Q: The target is a MerR-family DNA-binding transcriptional regulator from Actinomycetes, possibly a single domain of it: MQMLIGELAEYVGTSPRSLRHYEQQGLLSPERGANGYRVYDETDVIRAVNVKELFDAGLTSADVRQYLVAGCLDQPLMAAPRCSAELETVRQRLASVDELIGRLERTRERLVERSRGLEDELDVG

The starting design is a 69-residue minibinder: SNLQELLALAKAEIEQLAREIMARSEEKNDKVLEILEQMEDVEKSDPETRMIKFSSIIDDLNAILREVR

Structure prediction before any mutation:
Amino acid sequence: MQMLIGELAEYVGTSPRSLRHYEQQGLLSPERGANGYRVYDETDVIRAVNVKELFDAGLTSADVRQYLVAGCLDQPLMAAPRCSAELETVRQRLASVDELIGRLERTRERLVERSRGLEDELDVG
Amino acid sequence: SNLQELLALAKAEIEQLAREIMARSEEKNDKVLEILEQMEDVEKSDPETRMIKFSSIIDDLNAILREVR
């Protein structure tokens, strides 16, 4: 069974624009029909559902690509066995978020100190 | 809130990394623009999800920056 882009977007709960974005990111590779339009097969449908679920969970294209490289996008993500890349990918993302937050907090602290110093020199507040 | 301030700083970092890469390498422009196009959908996410997505975008941009340095 094959779908066109509008049918797949409705099935997945997303937009044709998002599906084209998935393709641009290398996460889908639909074939082209006789008139050049995209045709999605059963594997493409499963991938699109998986990709949307991962984006909804807050992962980005780079994160989702780790699932693709592990061979985990061609079956439902909740199917047993679970994707071997899943835990590592989430752990890496968490570590990156924690590092970013820490770095940004240090930046904010420096700005607060500079602001306080300027207020003292300008006798405001 | 503190989270809103951190989100603004993260977004500013993304924009600065993108400018730095594109100033150094025209070859990487298309890849950087593809990453930046994610920002439209990312901005629709709740604040906690935005932070997670921003961190991945920053990681991708830093990886590209290392290639052109």
């Amino acid at each position: 069974m094959q779908m066109l882009i509008g049918e797949l977007a409705e099935y997945v709960g997303t937009s044709p624009r998002s599906l084209r974005h998935y393709e641009q990111q290398g996460l889908l590779s639909p074939e082209r029909g006789a008139n050049g339009y995209r045709v999605y097969d059963e594997t493409d449908v499963i991938r699109a559902v998986n990709v949307k679920e991962l984006f909804d969970a807050g992962l980005t294209s780079a994160d989702v690509r780790q699932y693709l490289v592990a061979g985990c996008l061609d079956q439902p993500l909740m199917a047993a066995p679970r994707c071997s890349a899943e835990l590592e990918t989430v752990r890496q993302r968490l570590a990156s978020v924690d590092e970013l937050i820490g770095r940004l907090e240090r930046t904010r602290e420096r700005l607060v100190e500079r602001s306080r110093g300027l207020e003292d020199e300008l006798d405001v507040g | 809130s503190n989270l809103q301030e951190l989100l603004a700083l993260a977004k500013a970092e993304i924009e600065q990394l993108a400018r730095e890469i594109m100033a150094r390498s025209e070859e990487k422009n298309d890849k950087v623009l593809e990453i930046l196009e994610q920002m439209e959908d990312v901005e629709k996410s709740d604040p906690e999800t935005r932070m997670i997505k921003f961190s991945s975008i920053i990681d991708d941009l830093n990886a590209i920056l290392r290639e052109v340095r």

Where do they meet?

A: Binder helix 1 lies along a helical stretch of the target from R103 to R108. Binder helix 3 meets target residues from R93 to L104 and the loop around G58 and T60. The surface mixes hydrophobic side chains with arginines. All structures and outcomes here are computed predictions, not experimental observations.

Q: With that as the parent sequence, what does the binder mutation E13D do?

A: It is predicted to destabilize the complex severely. E13, on helix 1, forms a salt bridge with target R103. Aspartate keeps the charge but is one carbon shorter, so it may not reach, though the design has no reliable pose to confirm this.

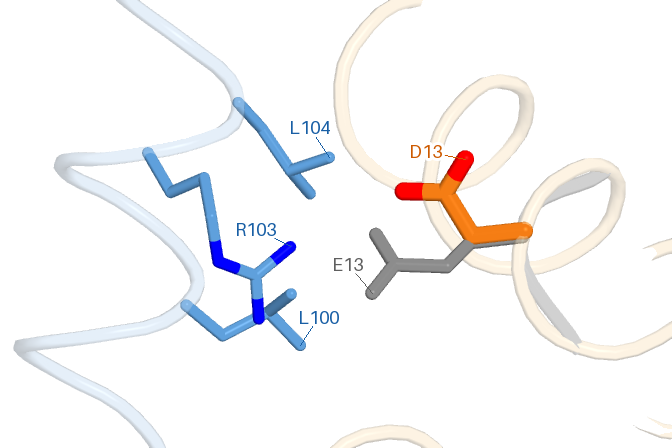
E13D is overlaid on the parent pose near target L100, R103 and L104, with the old side chain gray, the new one orange and target residues blue. Throughout, dashed lines are the polar contacts of just the one model drawn; a bond that most other predictions lack is treated as absent in the text.

Q: What about N2L, L6A and I52L together?

A: That design underperforms badly in silico. On helix 1, N2 hydrogen-bonds to target R108 and L6 rests against target L104 and E105; on helix 3, I52 touches target R93 and V97. The mutations remove a polar group, shrink one hydrophobic side chain and reshape another. The resulting placement is uncertain, and no single mutation can be blamed.

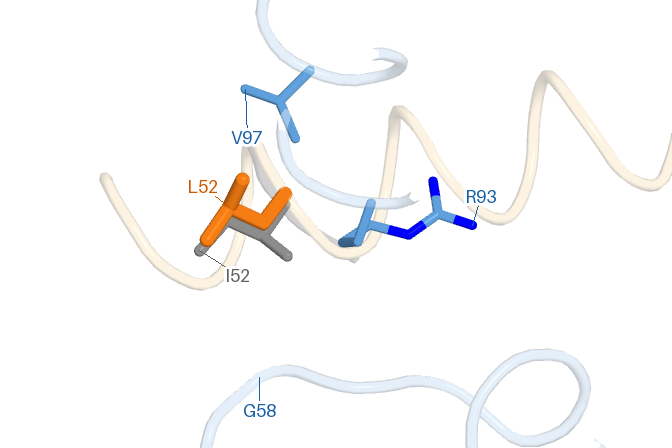
I52L is overlaid on the parent pose beside target G58, R93 and V97.

Q: How does A10M fare?

A: It falls far below the parent sequence in silico. A10, on helix 1, only grazes target L104. Methionine may be too bulky for that gap, but this design cannot be placed with confidence.

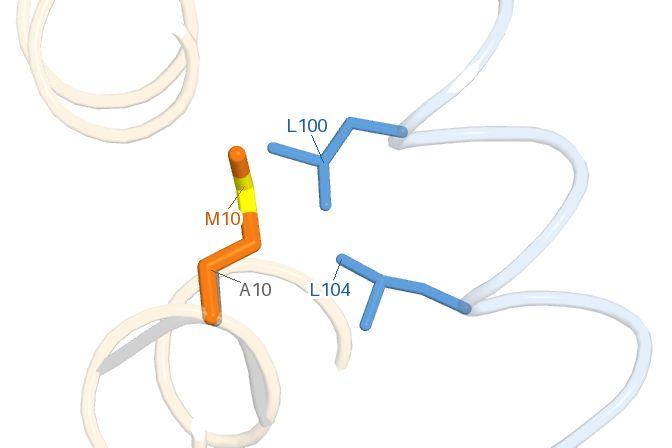
A10M is shown on the parent pose with target L100 and L104.

Q: And E34F?

A: This mutation is predicted to stabilize the complex greatly, and the design becomes the parent sequence. E34, on helix 2, merely brushes target H21, Q24 and Q25, whereas F34 nestles against target S18, H21, Y22 and F55. That largely aromatic patch probably suits a ring better than a charge.

More of helix 2 also engages: D30 forms a salt bridge with target R17, L33 leans on the same arginine, and E37 hydrogen-bonds to target S15. On helix 3, I52 and S55 lose their contacts with target R93.

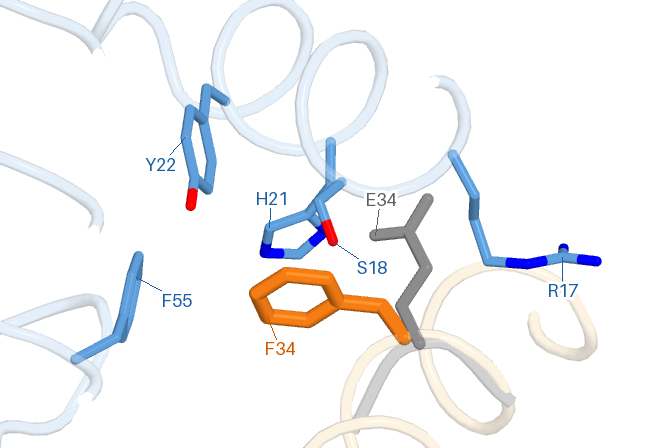
E34F is shown in the new pose among target R17, S18, H21, Y22 and F55.

Q: What happens with F34D?

A: The design underperforms the new parent sequence by a wide margin in silico. Like the earlier glutamate, aspartate only skims target H21, Q24 and Q25, and helix 2 loses its links to target R17 and S15. Helix 3 gains contacts with target D56, G58 and R93, apparently too little to replace the ring. F34 stays.

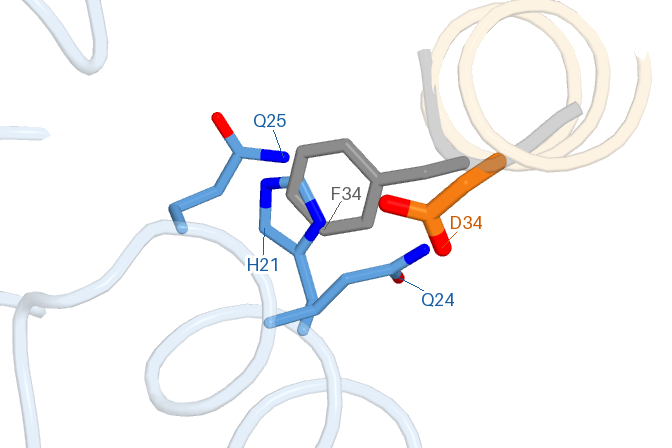
F34D is shown in the new pose beside target H21, Q24 and Q25.

Q: What is the effect of E5Y?

A: Strong destabilization is predicted. E5, on helix 1, lies against target R108 and forms a salt bridge with it. Tyrosine replaces a flexible acid with a bulky neutral ring, and without a dependable pose this design alone cannot separate charge from shape.

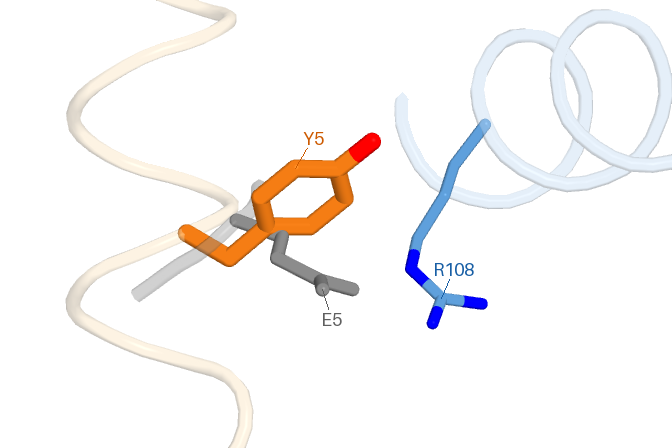
E5Y appears with target R108.

Q: How about L9I, L33K and S55A?

A: Together they underperform heavily in silico. In the parent sequence, L9 on helix 1 contacts target T107 and R108, L33 contacts target R17, and S55 hydrogen-bonds to target S96 and the V97 backbone. Isoleucine branches closer to the backbone, lysine brings positive charge near an arginine, and alanine lacks the hydroxyl. Any of these could contribute, as the new arrangement is unresolved.

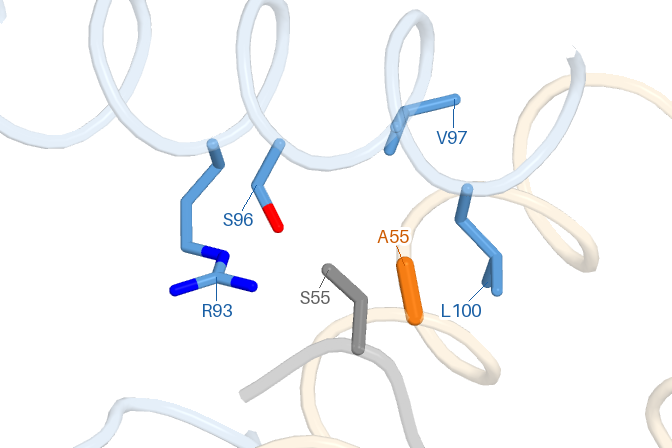
S55A appears with target R93, S96, V97 and L100.

Q: What does S56A do?

A: It leaves predicted stability about the same and is not carried forward. S56, on helix 3, hydrogen-bonds to target R93 and the G58 backbone, while alanine makes only glancing contact there. Those bonds may add little, perhaps because bonds to water are nearly as good.

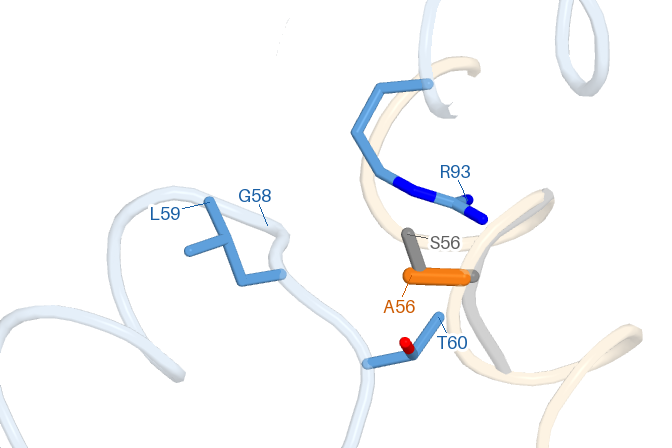
S56A appears beside target G58, L59, T60 and R93.

Q: And L9Q, F34L and D60R?

A: The combination is predicted to destabilize the complex sharply, and it yields no trustworthy pose. Glutamine puts a polar group where L9 meets target T107 and R108, and leucine removes the ring from the aromatic patch. Arginine reverses the charge of D60, on helix 3, which touches target T60 and hydrogen-bonds to the S61 backbone. Their separate costs are unknown.

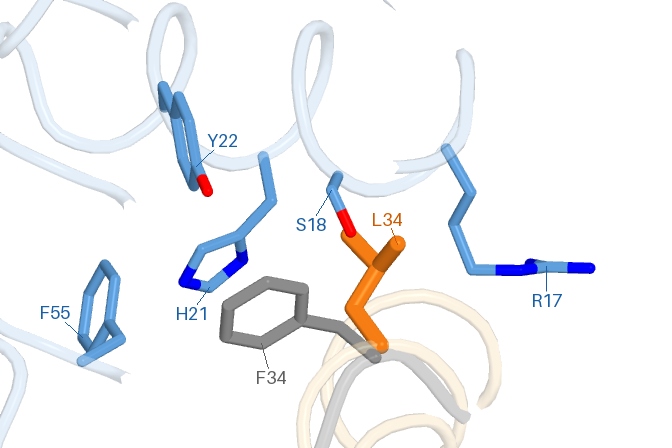
F34L is overlaid on the parent pose among target R17, S18, H21, Y22 and F55.

Q: How does I35F compare?

A: It outperforms the parent sequence in silico and is kept. I35, on helix 2, has no lasting contact with the target, but F35 rests against target H21, which binder F34 also touches. A second ring plausibly extends the aromatic packing. Meanwhile, binder D60 gains a hydrogen bond to target S61, and binder E37 loses its bond to target S15.

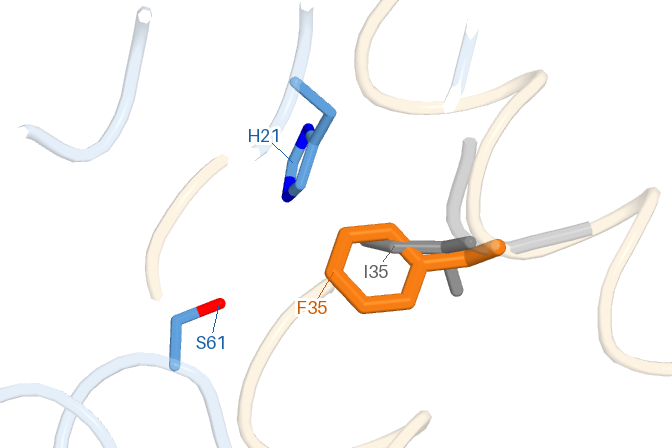
I35F appears with target H21 and S61.

Q: What comes of E5D, F34N and K53A?

A: A large loss of stability is predicted. Aspartate shortens the acid paired with target R108, and asparagine replaces the ring against target S18, H21 and Y22. Alanine removes the helix 3 lysine that hydrogen-bonds to the backbone of target D56. The pose is uncertain, and although the result fits the other replacements of F34, it does not isolate that mutation.

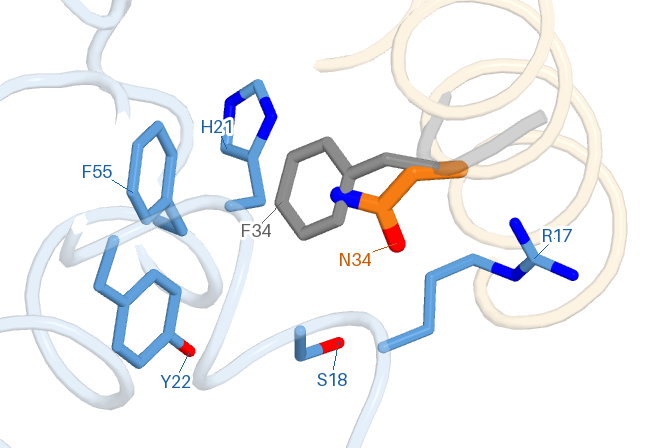
F34N is overlaid on the parent pose with target R17, S18, H21, Y22 and F55.

Q: What about D30E, V42A and K53R?

A: These are predicted to stabilize the complex, and all three enter the parent sequence. E30 keeps the salt bridge to target R17, and position 42, on helix 2, has no persistent target contact either way. R53 trades the lysine's backbone hydrogen bond for packing and a salt bridge with target D56. Binder E37 also regains its bond to target S15, and binder S56 now touches target T60. The new charge pair is a plausible contributor, but the credit belongs to the set.

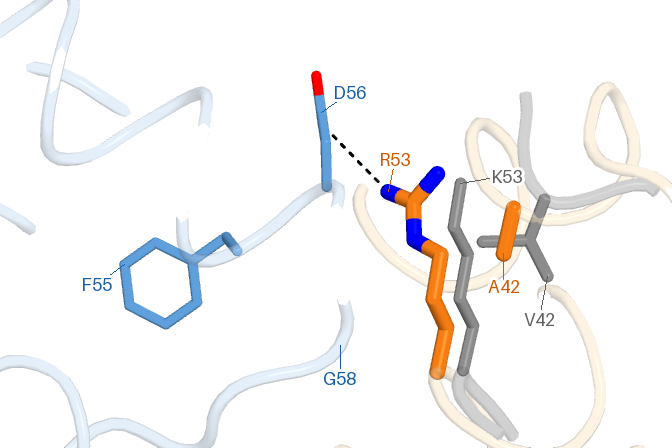
K53R and V42A appear with target F55, D56 and G58.

Q: How does N2Y fare?

A: It performs on a par with the parent sequence in silico, so N2 stays. Tyrosine exchanges the hydrogen bond to target R108 for one to target E105 and lies against both. Binder S55 gains a bond to the target S96 backbone, while binder E5 loses its packing against R108. The gains and losses may cancel.

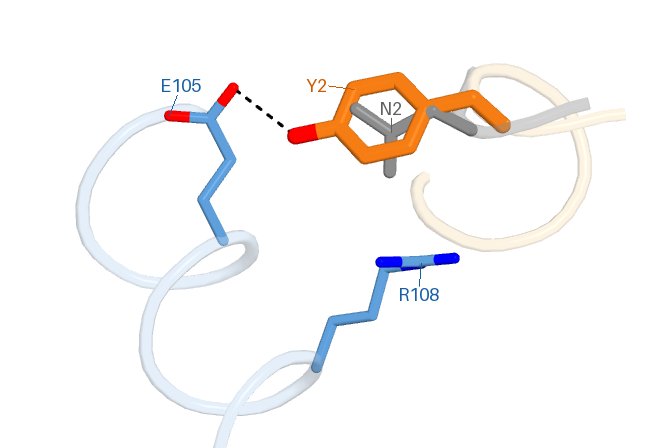
N2Y appears beside target E105 and R108.

Q: And E5D, E30V and R53V?

A: That design underperforms drastically in silico, with no convincing placement. The original residues form salt bridges with target R108, R17 and D56, respectively. One acid is shortened, and the other two charges give way to valine, which is also a poor helix former. Weaker charge pairing is a reasonable explanation, though it cannot be assigned to one position.

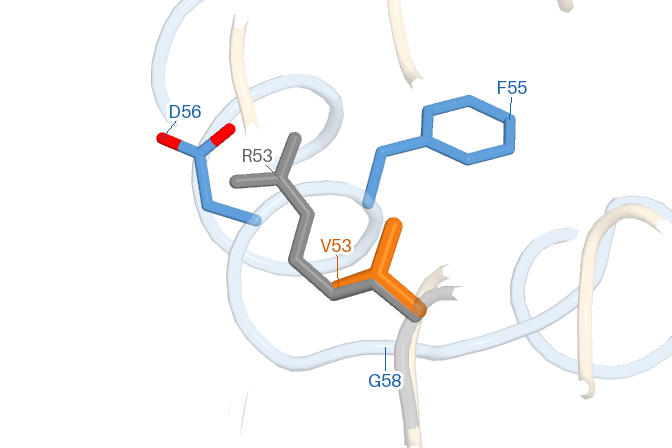
R53V is overlaid on the parent pose near target F55, D56 and G58.

Q: What does S55F do?

A: It is predicted to destabilize the complex. S55 hydrogen-bonds to target S96 and touches V97, whereas phenylalanine gives up the bond and spreads across target V97, L100, I101 and L104. On helix 1, however, N2 loses its bond to target R108, E5 its packing there, and L6 its contact with target E105. The ring may gain local packing by nudging that helix aside.

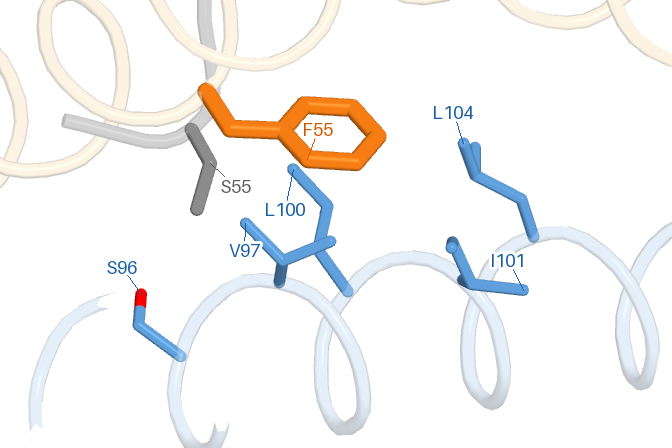
S55F appears among target S96, V97, L100, I101 and L104.

Q: How about E5Q?

A: Predicted stability is essentially unchanged, and E5 is retained. Glutamine still lies against target R108 but forms no salt bridge. The charge therefore seems dispensable, which suggests that tyrosine's difficulty at this position is its bulk or shape.

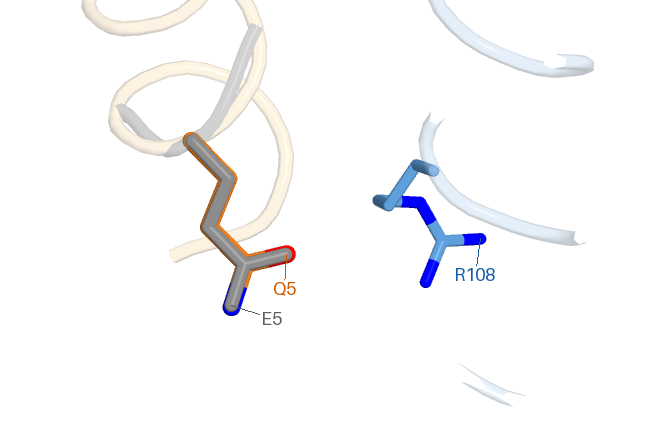
E5Q appears beside target R108.

Q: What happens with E30R?

A: It is predicted to destabilize the complex strongly. E30 pairs with target R17, so the mutation would set two positive charges side by side. Repulsion is a likely cause, although there is no reliable pose to show it.

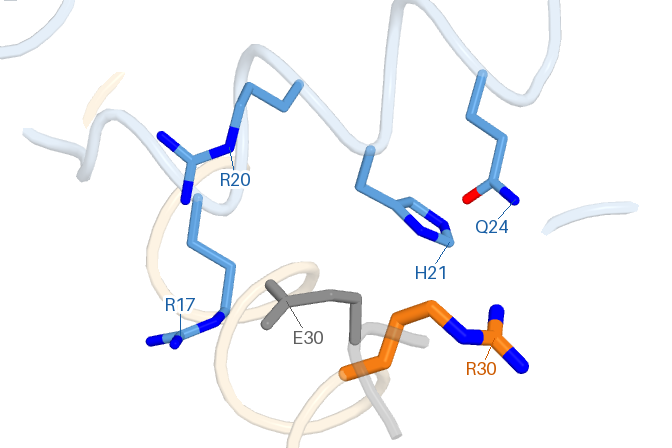
E30R is overlaid on the parent pose near target R17, R20, H21 and Q24.

Q: Which design ranks highest overall?

A: The one carrying D30E, E34F, I35F, V42A and K53R, which far outperforms the starting design in silico and has a confidently predicted interface: SNLQELLALAKAEIEQLAREIMARSEEKNEKVLFFLEQMEDAEKSDPETRMIRFSSIIDDLNAILREVR

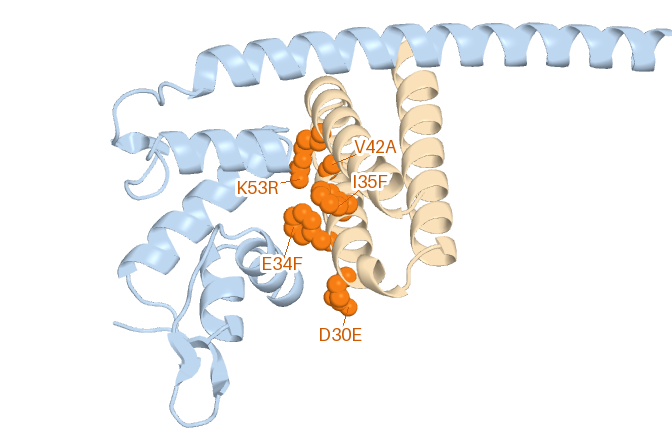
The whole final complex shows the target in pale blue and the binder in pale orange, with side chains that differ from the start as orange spheres.

Q: What does this target want from a binder?

A: The predictions most clearly favor aromatic rings on binder helix 2: F34 against target S18, H21, Y22 and F55, with F35 alongside on H21. They also favor complementary charges, with binder E13 reaching target R103, an acid at binder position 30 facing target R17, and possibly binder R53 pairing with target D56.

In the modelled complex, hydrophobic L6, L9, M51, I52 and I58 of the binder cover the target helix from V97 to R108, while binder D59 and D60 bond to target R93 and S61, though none is mutated alone. Small side chains are favored at binder positions 10 and 55. Position 5 accepts glutamate or glutamine, position 2 asparagine or tyrosine, and position 56 serine or alanine.

The predictions argue against an acid at binder position 34, a shorter acid at 13, a positive charge at 30, and added bulk at 5, 10 or 55, even where a larger side chain touches more of the target.